The target is a DUF222 domain-containing protein from Bdellovibrionales, possibly a single domain of it: MNYQTTSCTLARLGSLSDSALLENTQTLVKQERELLTEILHHLKEIENRRLFSSLGYKSLFDYAVKHLQYSEDQAARRISAMKLLKELPEIEEKIELGSLTLANLSMA

The starting binder is a nanobody: QVQLVESGGGLVQAGGSLRLSCTASGYTSNIFLMAWYRQAPGKERELVAAILMDGITVYADSVKGRFTISRDNTKNTVSLQMDSLKPEDTAVYYCNALRADPSERRLFDFWGQGTQVTVSS

Predicted structure:
Amino acid sequence: MNYQTTSCTLARLGSLSDSALLENTQTLVKQERELLTEILHHLKEIENRRLFSSLGYKSLFDYAVKHLQYSEDQAARRISAMKLLKELPEIEEKIELGSLTLANLSMA
Amino acid sequence: QVQLVESGGGLVQAGGSLRLSCTASGYTSNIFLMAWYRQAPGKERELVAAILMDGITVYADSVKGRFTISRDNTKNTVSLQMDSLKPEDTAVYYCNALRADPSERRLFDFWGQGTQVTVSS
């Protein structure tokens, strides 16, 4: 499935009202957070099955850096979030709604 | 390679307060997560609260509004302020740190020895 914008999308954006454009942008940001959550669930399953080892990597961290091409910082942050989701499954909705962003975390 | 030392546990009456502290020493760079877990007799260890490197905090539902995790400016000490304590909060509380080791290309968990918190009715 192709998730990328096209030239037709740019023309469509020009015809949107201000409110529709703002609402669409919020929807896209929400979808991005949902994808992050899905990635974390995939990383948990890769760890559970030890698939990083089958592919020749030392650890999930090594796999995330070398195979998925995350920076070390990005990999550590995602694996840390993955471990929190394992311990507190109820925070999944907070991640998807952006509750773990700075603005929303002042309320957590 | 990281040593975690807890302090502040003890006996307190229900409704009271305690403050736990955990100091990390050794190779403390690249700690991405510090957390408090607890284990009551006959129960599994459970996460109570966590603070990420960027300051994000999360709490178990059972302690929200009563417990506050915080980190001092040096980033080597994490504290758990426990208010409105209940007998069900009685447990051994453990400090946990998750550290990235780039030379080993691995994240490691480190644990403290645990400190007893007892809440009497």

The site is mostly helical, with hydrophobic target residues such as Phe61, Ile79 and Leu84 among charged ones such as Asp73, Arg77 and Lys83. The nanobody meets it with its three binding loops, CDR1 to CDR3, and part of its framework. Numbering is sequential along each chain and follows no antibody scheme.

All structures and binding effects described here are predicted by a model, and none is an experimental finding. Each step makes one or two replacements in the binder and is compared with the running best.

What happens with Asp54Ile, which removes a charge from CDR2?

Result: The predicted effect is strongly negative, and the starting design stays. Asp54 forms a salt bridge with target Arg77, whereas the isoleucine variant cannot be placed on the target with confidence. Losing the charge pair is a likely cause.

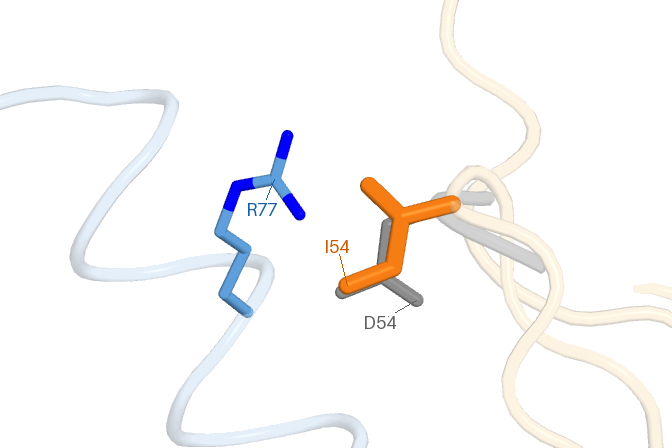
Asp54Ile laid onto the earlier pose beside target Arg77, with the old side chain gray, the new one orange and target residues blue. In every panel, a dashed line is a polar contact in that particular model; the text goes by what most predictions agree on, which may be fewer bonds.

How does Pro102His in CDR3 fare?

Result: It ranks about the same and is not kept. Proline only grazes target Glu72, while histidine rests against it and forms a hydrogen bond. An added contact need not improve a design.

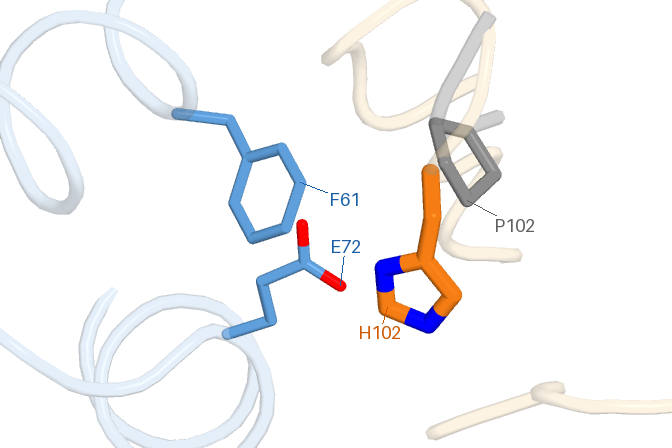
Pro102His with target Phe61 and Glu72.

What does Ile56Gln/Leu98Phe do across CDR2 and CDR3?

Result: The pair ranks far higher and becomes the running best. Gln56 keeps isoleucine's contact with target Leu100 and adds hydrogen bonds to the backbone and side chain of target Thr101. Phe98 lies against target Ser80 and Lys83, as leucine does, and also reaches Ile79. Elsewhere, binder Leu33 gains contact with Ser80, and binder Tyr37 bonds to Lys83. Both the amide and the broader ring may contribute, but this step cannot separate them.

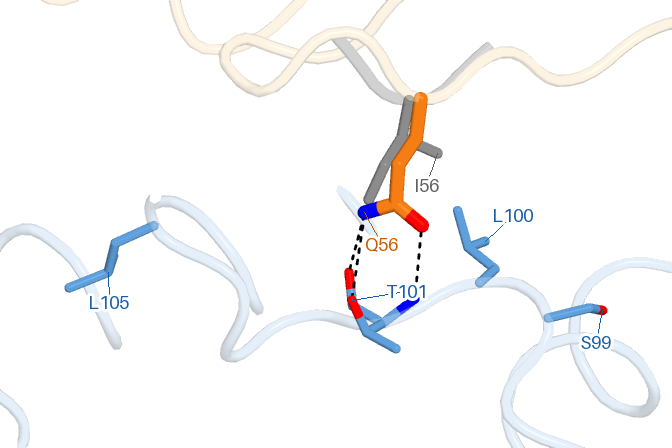
Ile56Gln with target Ser99, Leu100, Thr101 and Leu105.

What comes of Phe98Ile, which trades the ring for a branched chain?

Result: It is computed to be unfavorable, so Phe98 stays. Isoleucine loses target Ile79 and only brushes Ser80 and Lys83, while binder Leu33 and Tyr37 lose their contacts with that stretch. Hydrophobicity alone seems insufficient without the ring's reach.

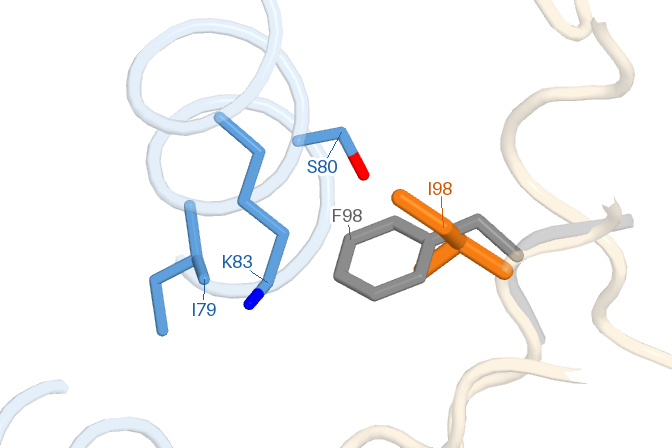
Phe98Ile with target Ile79, Ser80 and Lys83.

How does the design respond to Asp109Thr in CDR3?

Result: This is expected to hurt greatly and is dropped. Asp109 makes a salt bridge with target Lys83, but threonine finds no lasting partner. Contacts of binder Phe32 and Leu33 also thin out. A neutral hydroxyl is probably a poor substitute for a carboxylate facing lysine.

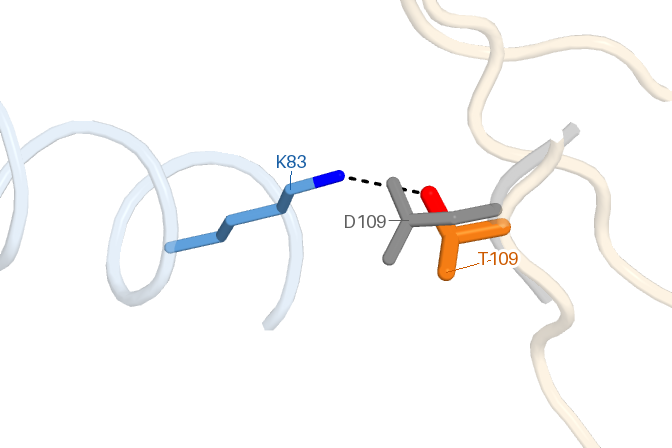
Asp109Thr with target Lys83.

What about Val58Ile/Arg106Leu, in CDR2 and CDR3?

Result: The variant ranks far lower and is set aside. Binder Val58 nestles among target Leu84, Leu88, Ile91 and Leu100, while Arg106 bonds to the backbone of target Lys58 and touches Ser59. The variant has no reliable pose, so crowding at binder position 58 and a lost bond at 106 are only possibilities.

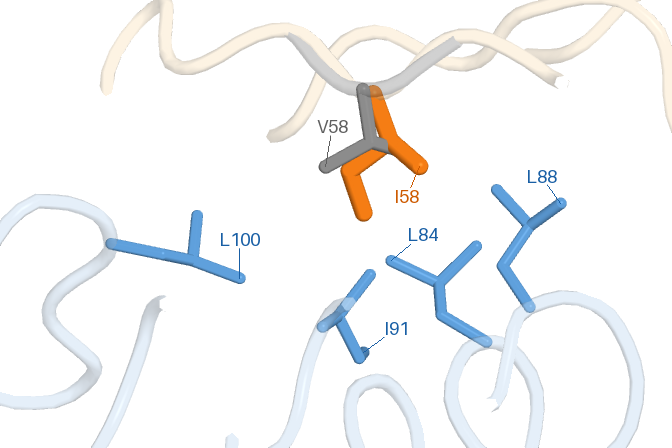
Val58Ile laid onto the earlier pose, with target Leu84, Leu88, Ile91 and Leu100.

What does adding a hydroxyl to CDR1 through Phe32Tyr do?

Result: The predicted effect is positive, and Tyr32 joins the running best. The ring still lies against target Asp73, Ala76 and Arg77, and tyrosine adds a hydrogen bond to Asp73. The gain plausibly comes from supplying a donor to that carboxylate while preserving the packing.

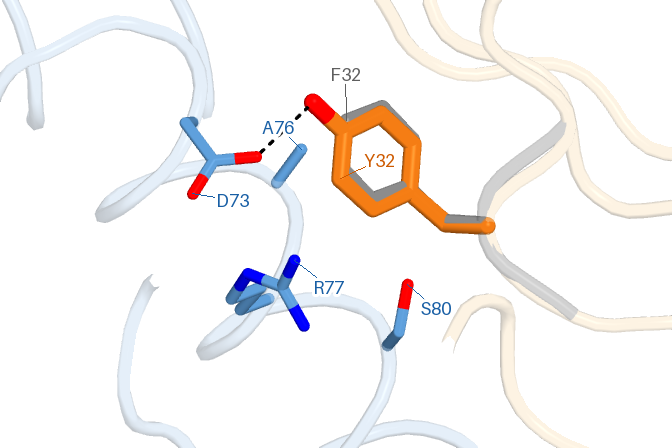
Phe32Tyr with target Asp73, Ala76, Arg77 and Ser80.

Where does Asp54Ile/Tyr59Met, both in CDR2, rank?

Result: It ranks lower, and neither replacement is kept. Ile54 touches target Asn104 but gives up the salt bridge to Arg77. Binder residue 59 only skims target Leu88 and Glu90 in either form. Since Asp54Ile also ranks lower alone, the missing bridge is the likelier cause.

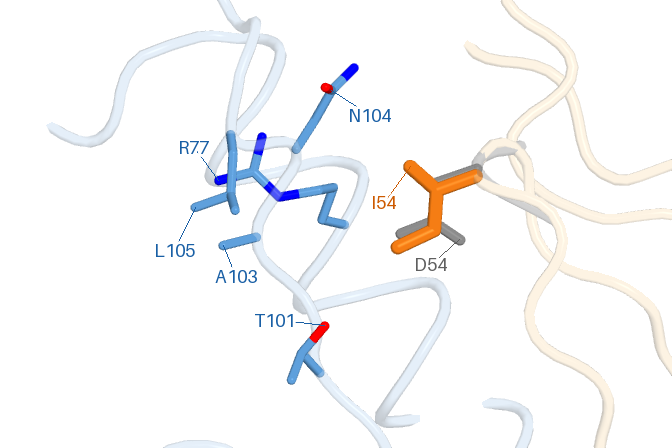
Asp54Ile with target Arg77, Thr101, Ala103, Asn104 and Leu105.

What follows when Glu104Ser/Leu107Val shortens two CDR3 side chains?

Result: The pair is expected to hurt and is left behind. Binder residue 104 keeps its backbone hydrogen bond to target Lys58. Leu107 spans target Phe61, Ala76 and Ile79, whereas valine reaches only Phe61. That lost packing may explain the decline, although neither replacement is tested alone.

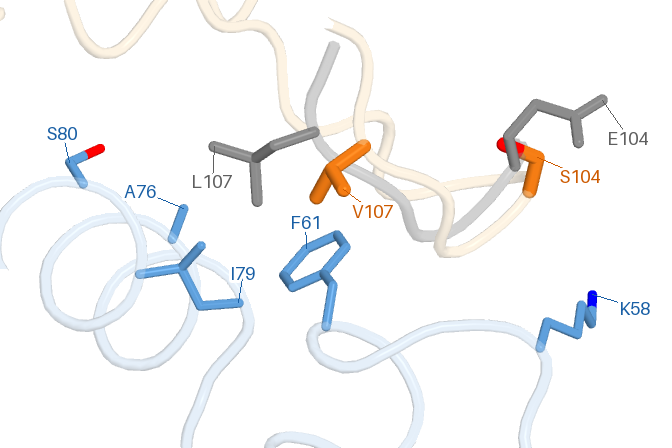
Leu107Val and Glu104Ser with target Lys58, Phe61, Ala76, Ile79 and Ser80.

How does Phe98Leu/Glu104Asp compare?

Result: It is computed to be unfavorable, leaving the running best unchanged. Leu98 retains target Ser80 but loses Ile79 and Lys83, and Asp104 lacks glutamate's backbone bond to target Lys58. Either loss could matter, and the first echoes Phe98Ile.

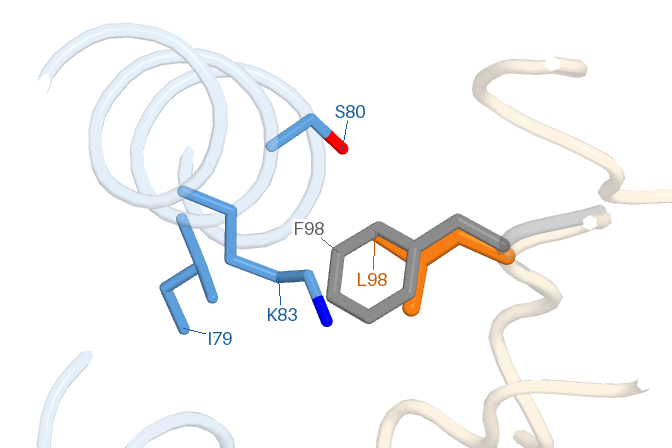
Phe98Leu with target Ile79, Ser80 and Lys83.

What happens when Leu33Tyr/Ala100Leu enlarges side chains in CDR1 and CDR3?

Result: The pair is expected to help, and both are carried forward. Tyr33 keeps leucine's contacts with target Ser80 and Leu84, though not Lys83. Binder Ala100 scarcely reaches target Ala76, while its replacement settles against target Phe61. Some contacts shift elsewhere, including loss of the bond from binder Tyr37 to Lys83. Better cover of hydrophobic surface may outweigh the losses, but the credit belongs to the pair.

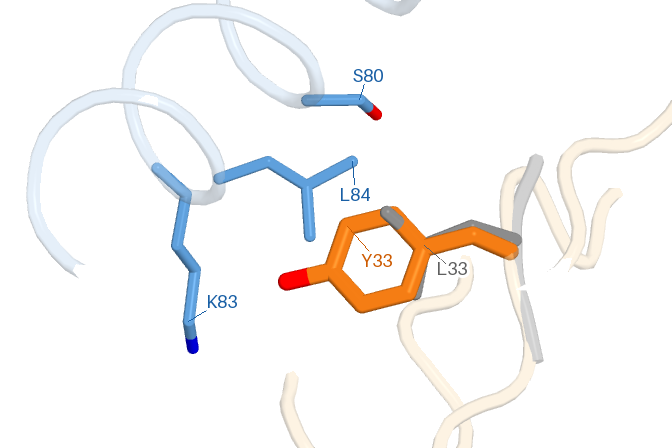
Leu33Tyr with target Ser80, Lys83 and Leu84.

What is the effect of Gln56Met/Arg106Val, which makes two polar positions hydrophobic?

Result: The predicted effect is negative, so neither is retained. Met56 touches target Leu100 and Asn104 but lacks the bonds to Thr101. Val106 stays against target Ser59 without bonding to the Lys58 backbone. Binder Tyr32 also loses its bond to target Asp73, and new packing apparently fails to repay these polar losses.

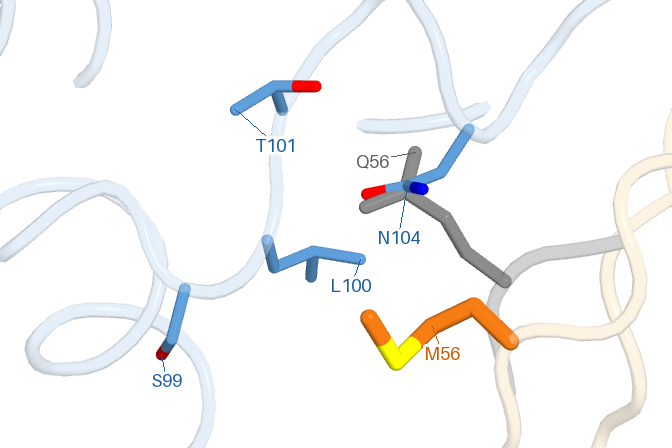
Gln56Met with target Ser99, Leu100, Thr101 and Asn104.

What if Gln56Glu/Asp109Thr moves a negative charge from CDR3 to CDR2?

Result: The design ranks lower and is not adopted. Glu56 keeps target Leu100 and exchanges the Thr101 bonds for a salt bridge with target Lys94. Thr109 again loses the bridge to target Lys83. Because Asp109Thr is unfavorable alone, the effect of Glu56 remains uncertain.

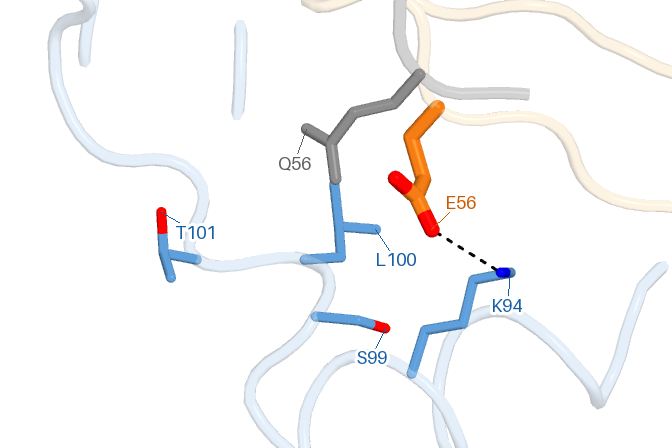
Gln56Glu with target Lys94, Ser99, Leu100 and Thr101.

How does Tyr32Arg/Leu52Phe, in CDR1 and CDR2, turn out?

Result: It is computed to be strongly unfavorable and is discarded. Arg32 trades the hydrogen bond to target Asp73 for a salt bridge and keeps Ala76, but loses Arg77. Phe52 adds target Leu100 to the existing Leu84 contact. These contacts do not readily explain so large a drop, though a positive charge near Arg77 may play a part.

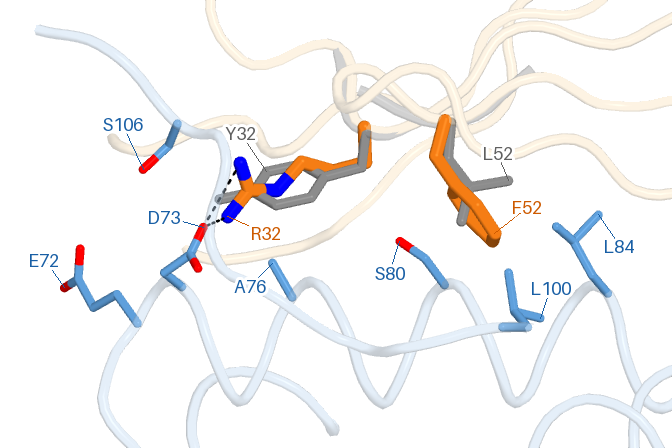
Tyr32Arg and Leu52Phe with target Glu72, Asp73, Ala76, Ser80, Leu84, Leu100 and Ser106.

What does Phe98Glu/Arg105Leu do to CDR3?

Result: The variant ranks far lower, and the running best stands. No dependable pose emerges. Glutamate puts a charge where Phe98 meets target Ile79, and leucine cannot make Arg105's salt bridges with target Asp62 and Glu72. Either could be costly, even though leucine removes a like charge near target Lys66.

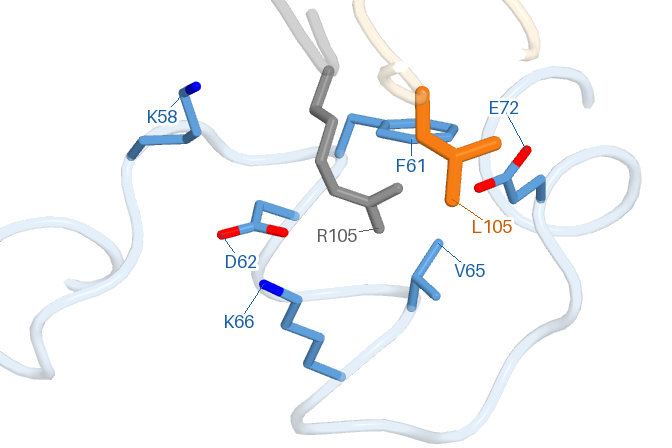
Arg105Leu laid onto the earlier pose, with target Lys58, Phe61, Asp62, Val65, Lys66 and Glu72.

How does a hydrophobic side chain fare at position 109, in Asp109Leu?

Result: It is expected to hurt severely, so Asp109 remains. Leucine cannot form the salt bridge with target Lys83, and the binder's placement becomes uncertain. Together with the threonine results, this suggests that the negative charge matters.

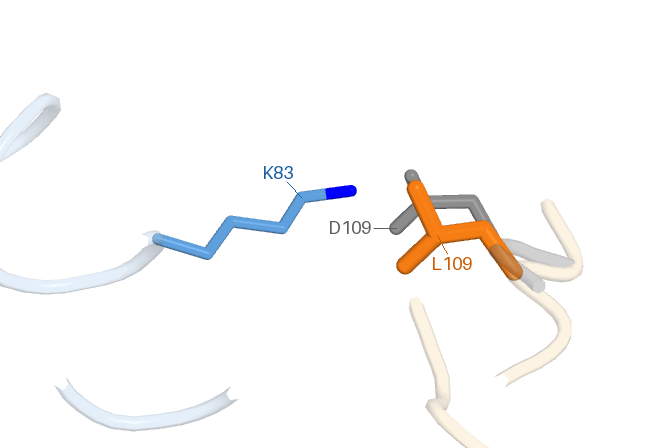
Asp109Leu laid onto the earlier pose, with target Lys83.

What happens when Tyr32Asn puts a small amide in CDR1?

Result: The predicted effect is sharply negative, and Tyr32 is kept. Tyrosine bonds to target Asp73 and lies against Ala76 and Arg77, while the variant yields no trustworthy pose. Asparagine can also donate hydrogen bonds, so the ring's reach and surface are probably what it lacks.

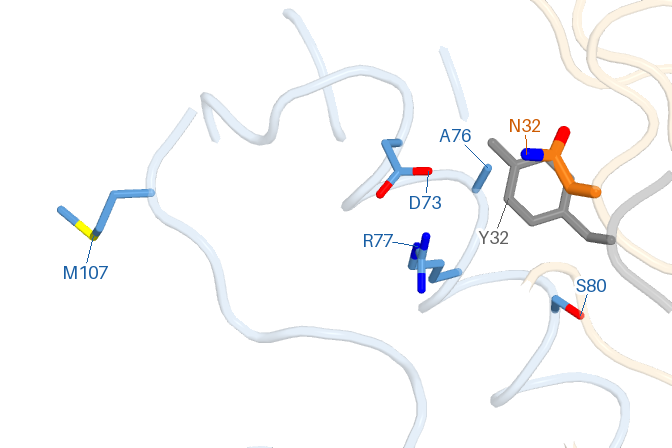
Tyr32Asn with target Asp73, Ala76, Arg77, Ser80 and Met107.

Where does Arg106His in CDR3 leave the design?

Result: The predicted effect is roughly neutral, and Arg106 stays. Histidine keeps the contact with target Ser59 but drops the bond to the Lys58 backbone. That bond seems dispensable, which cautions against blaming it for the earlier pairs involving this position.

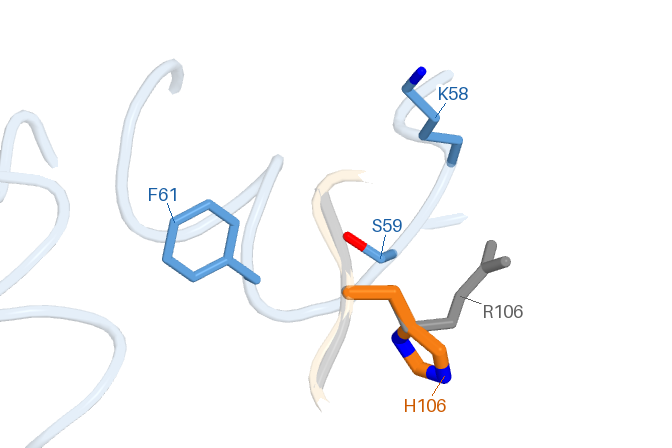
Arg106His with target Lys58, Ser59 and Phe61.

What does Gln56Trp achieve with a large ring in CDR2?

Result: It ranks lower and is not kept. Tryptophan rests on target Ser99, giving up glutamine's contact with target Leu100 and its bonds to Thr101. Binder Val58 also loses target Leu100. The slimmer amide appears to suit this target loop better.

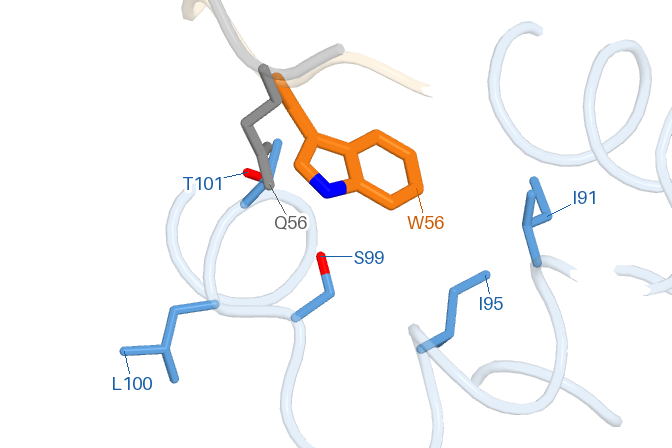
Gln56Trp with target Ile91, Ile95, Ser99, Leu100 and Thr101.

The overall best carries Phe32Tyr/Leu33Tyr/Ile56Gln/Leu98Phe/Ala100Leu. It ranks far higher than the start, and its interface is predicted with confidence.

Its sequence is: QVQLVESGGGLVQAGGSLRLSCTASGYTSNIYYMAWYRQAPGKERELVAAILMDGQTVYADSVKGRFTISRDNTKNTVSLQMDSLKPEDTAVYYCNAFRLDPSERRLFDFWGQGTQVTVSS

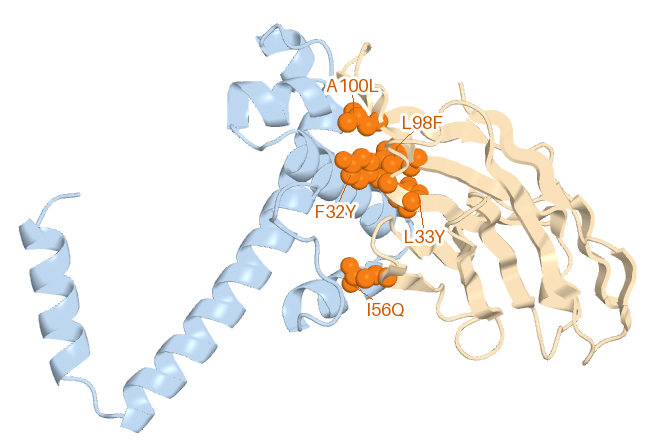
The final complex, with the target pale blue, the binder pale orange and the side chains that differ from the start as orange spheres.

Against this target, the predictions favor aromatic packing along the stretch from target Asp73 to Leu84. Binder position 32 does best with tyrosine, which combines a ring with a donor for Asp73, and position 98 with phenylalanine, which reaches target Ile79. Binder Tyr33 and Leu100 are favored as a pair. With less direct support, Leu107 appears worth keeping for its reach across target Phe61, Ala76 and Ile79.

Around that packing, the predictions favor matched polar partners: binder Asp54 facing target Arg77, binder Asp109 facing target Lys83, and binder Gln56 bonding to target Thr101. Binder Arg105 pairs with target Asp62 and Glu72, and binder Val58 sits in a hydrophobic patch, though neither is tested alone. Binder positions 102 and 106 accept histidine with little predicted change.

The predictions argue against neutralizing either aspartate, giving up the rings at 32 and 98, or putting a bulky hydrophobic side chain in place of Gln56. They also show that a new hydrogen bond or salt bridge does not guarantee a higher rank, so each should be weighed against what the replacement takes away.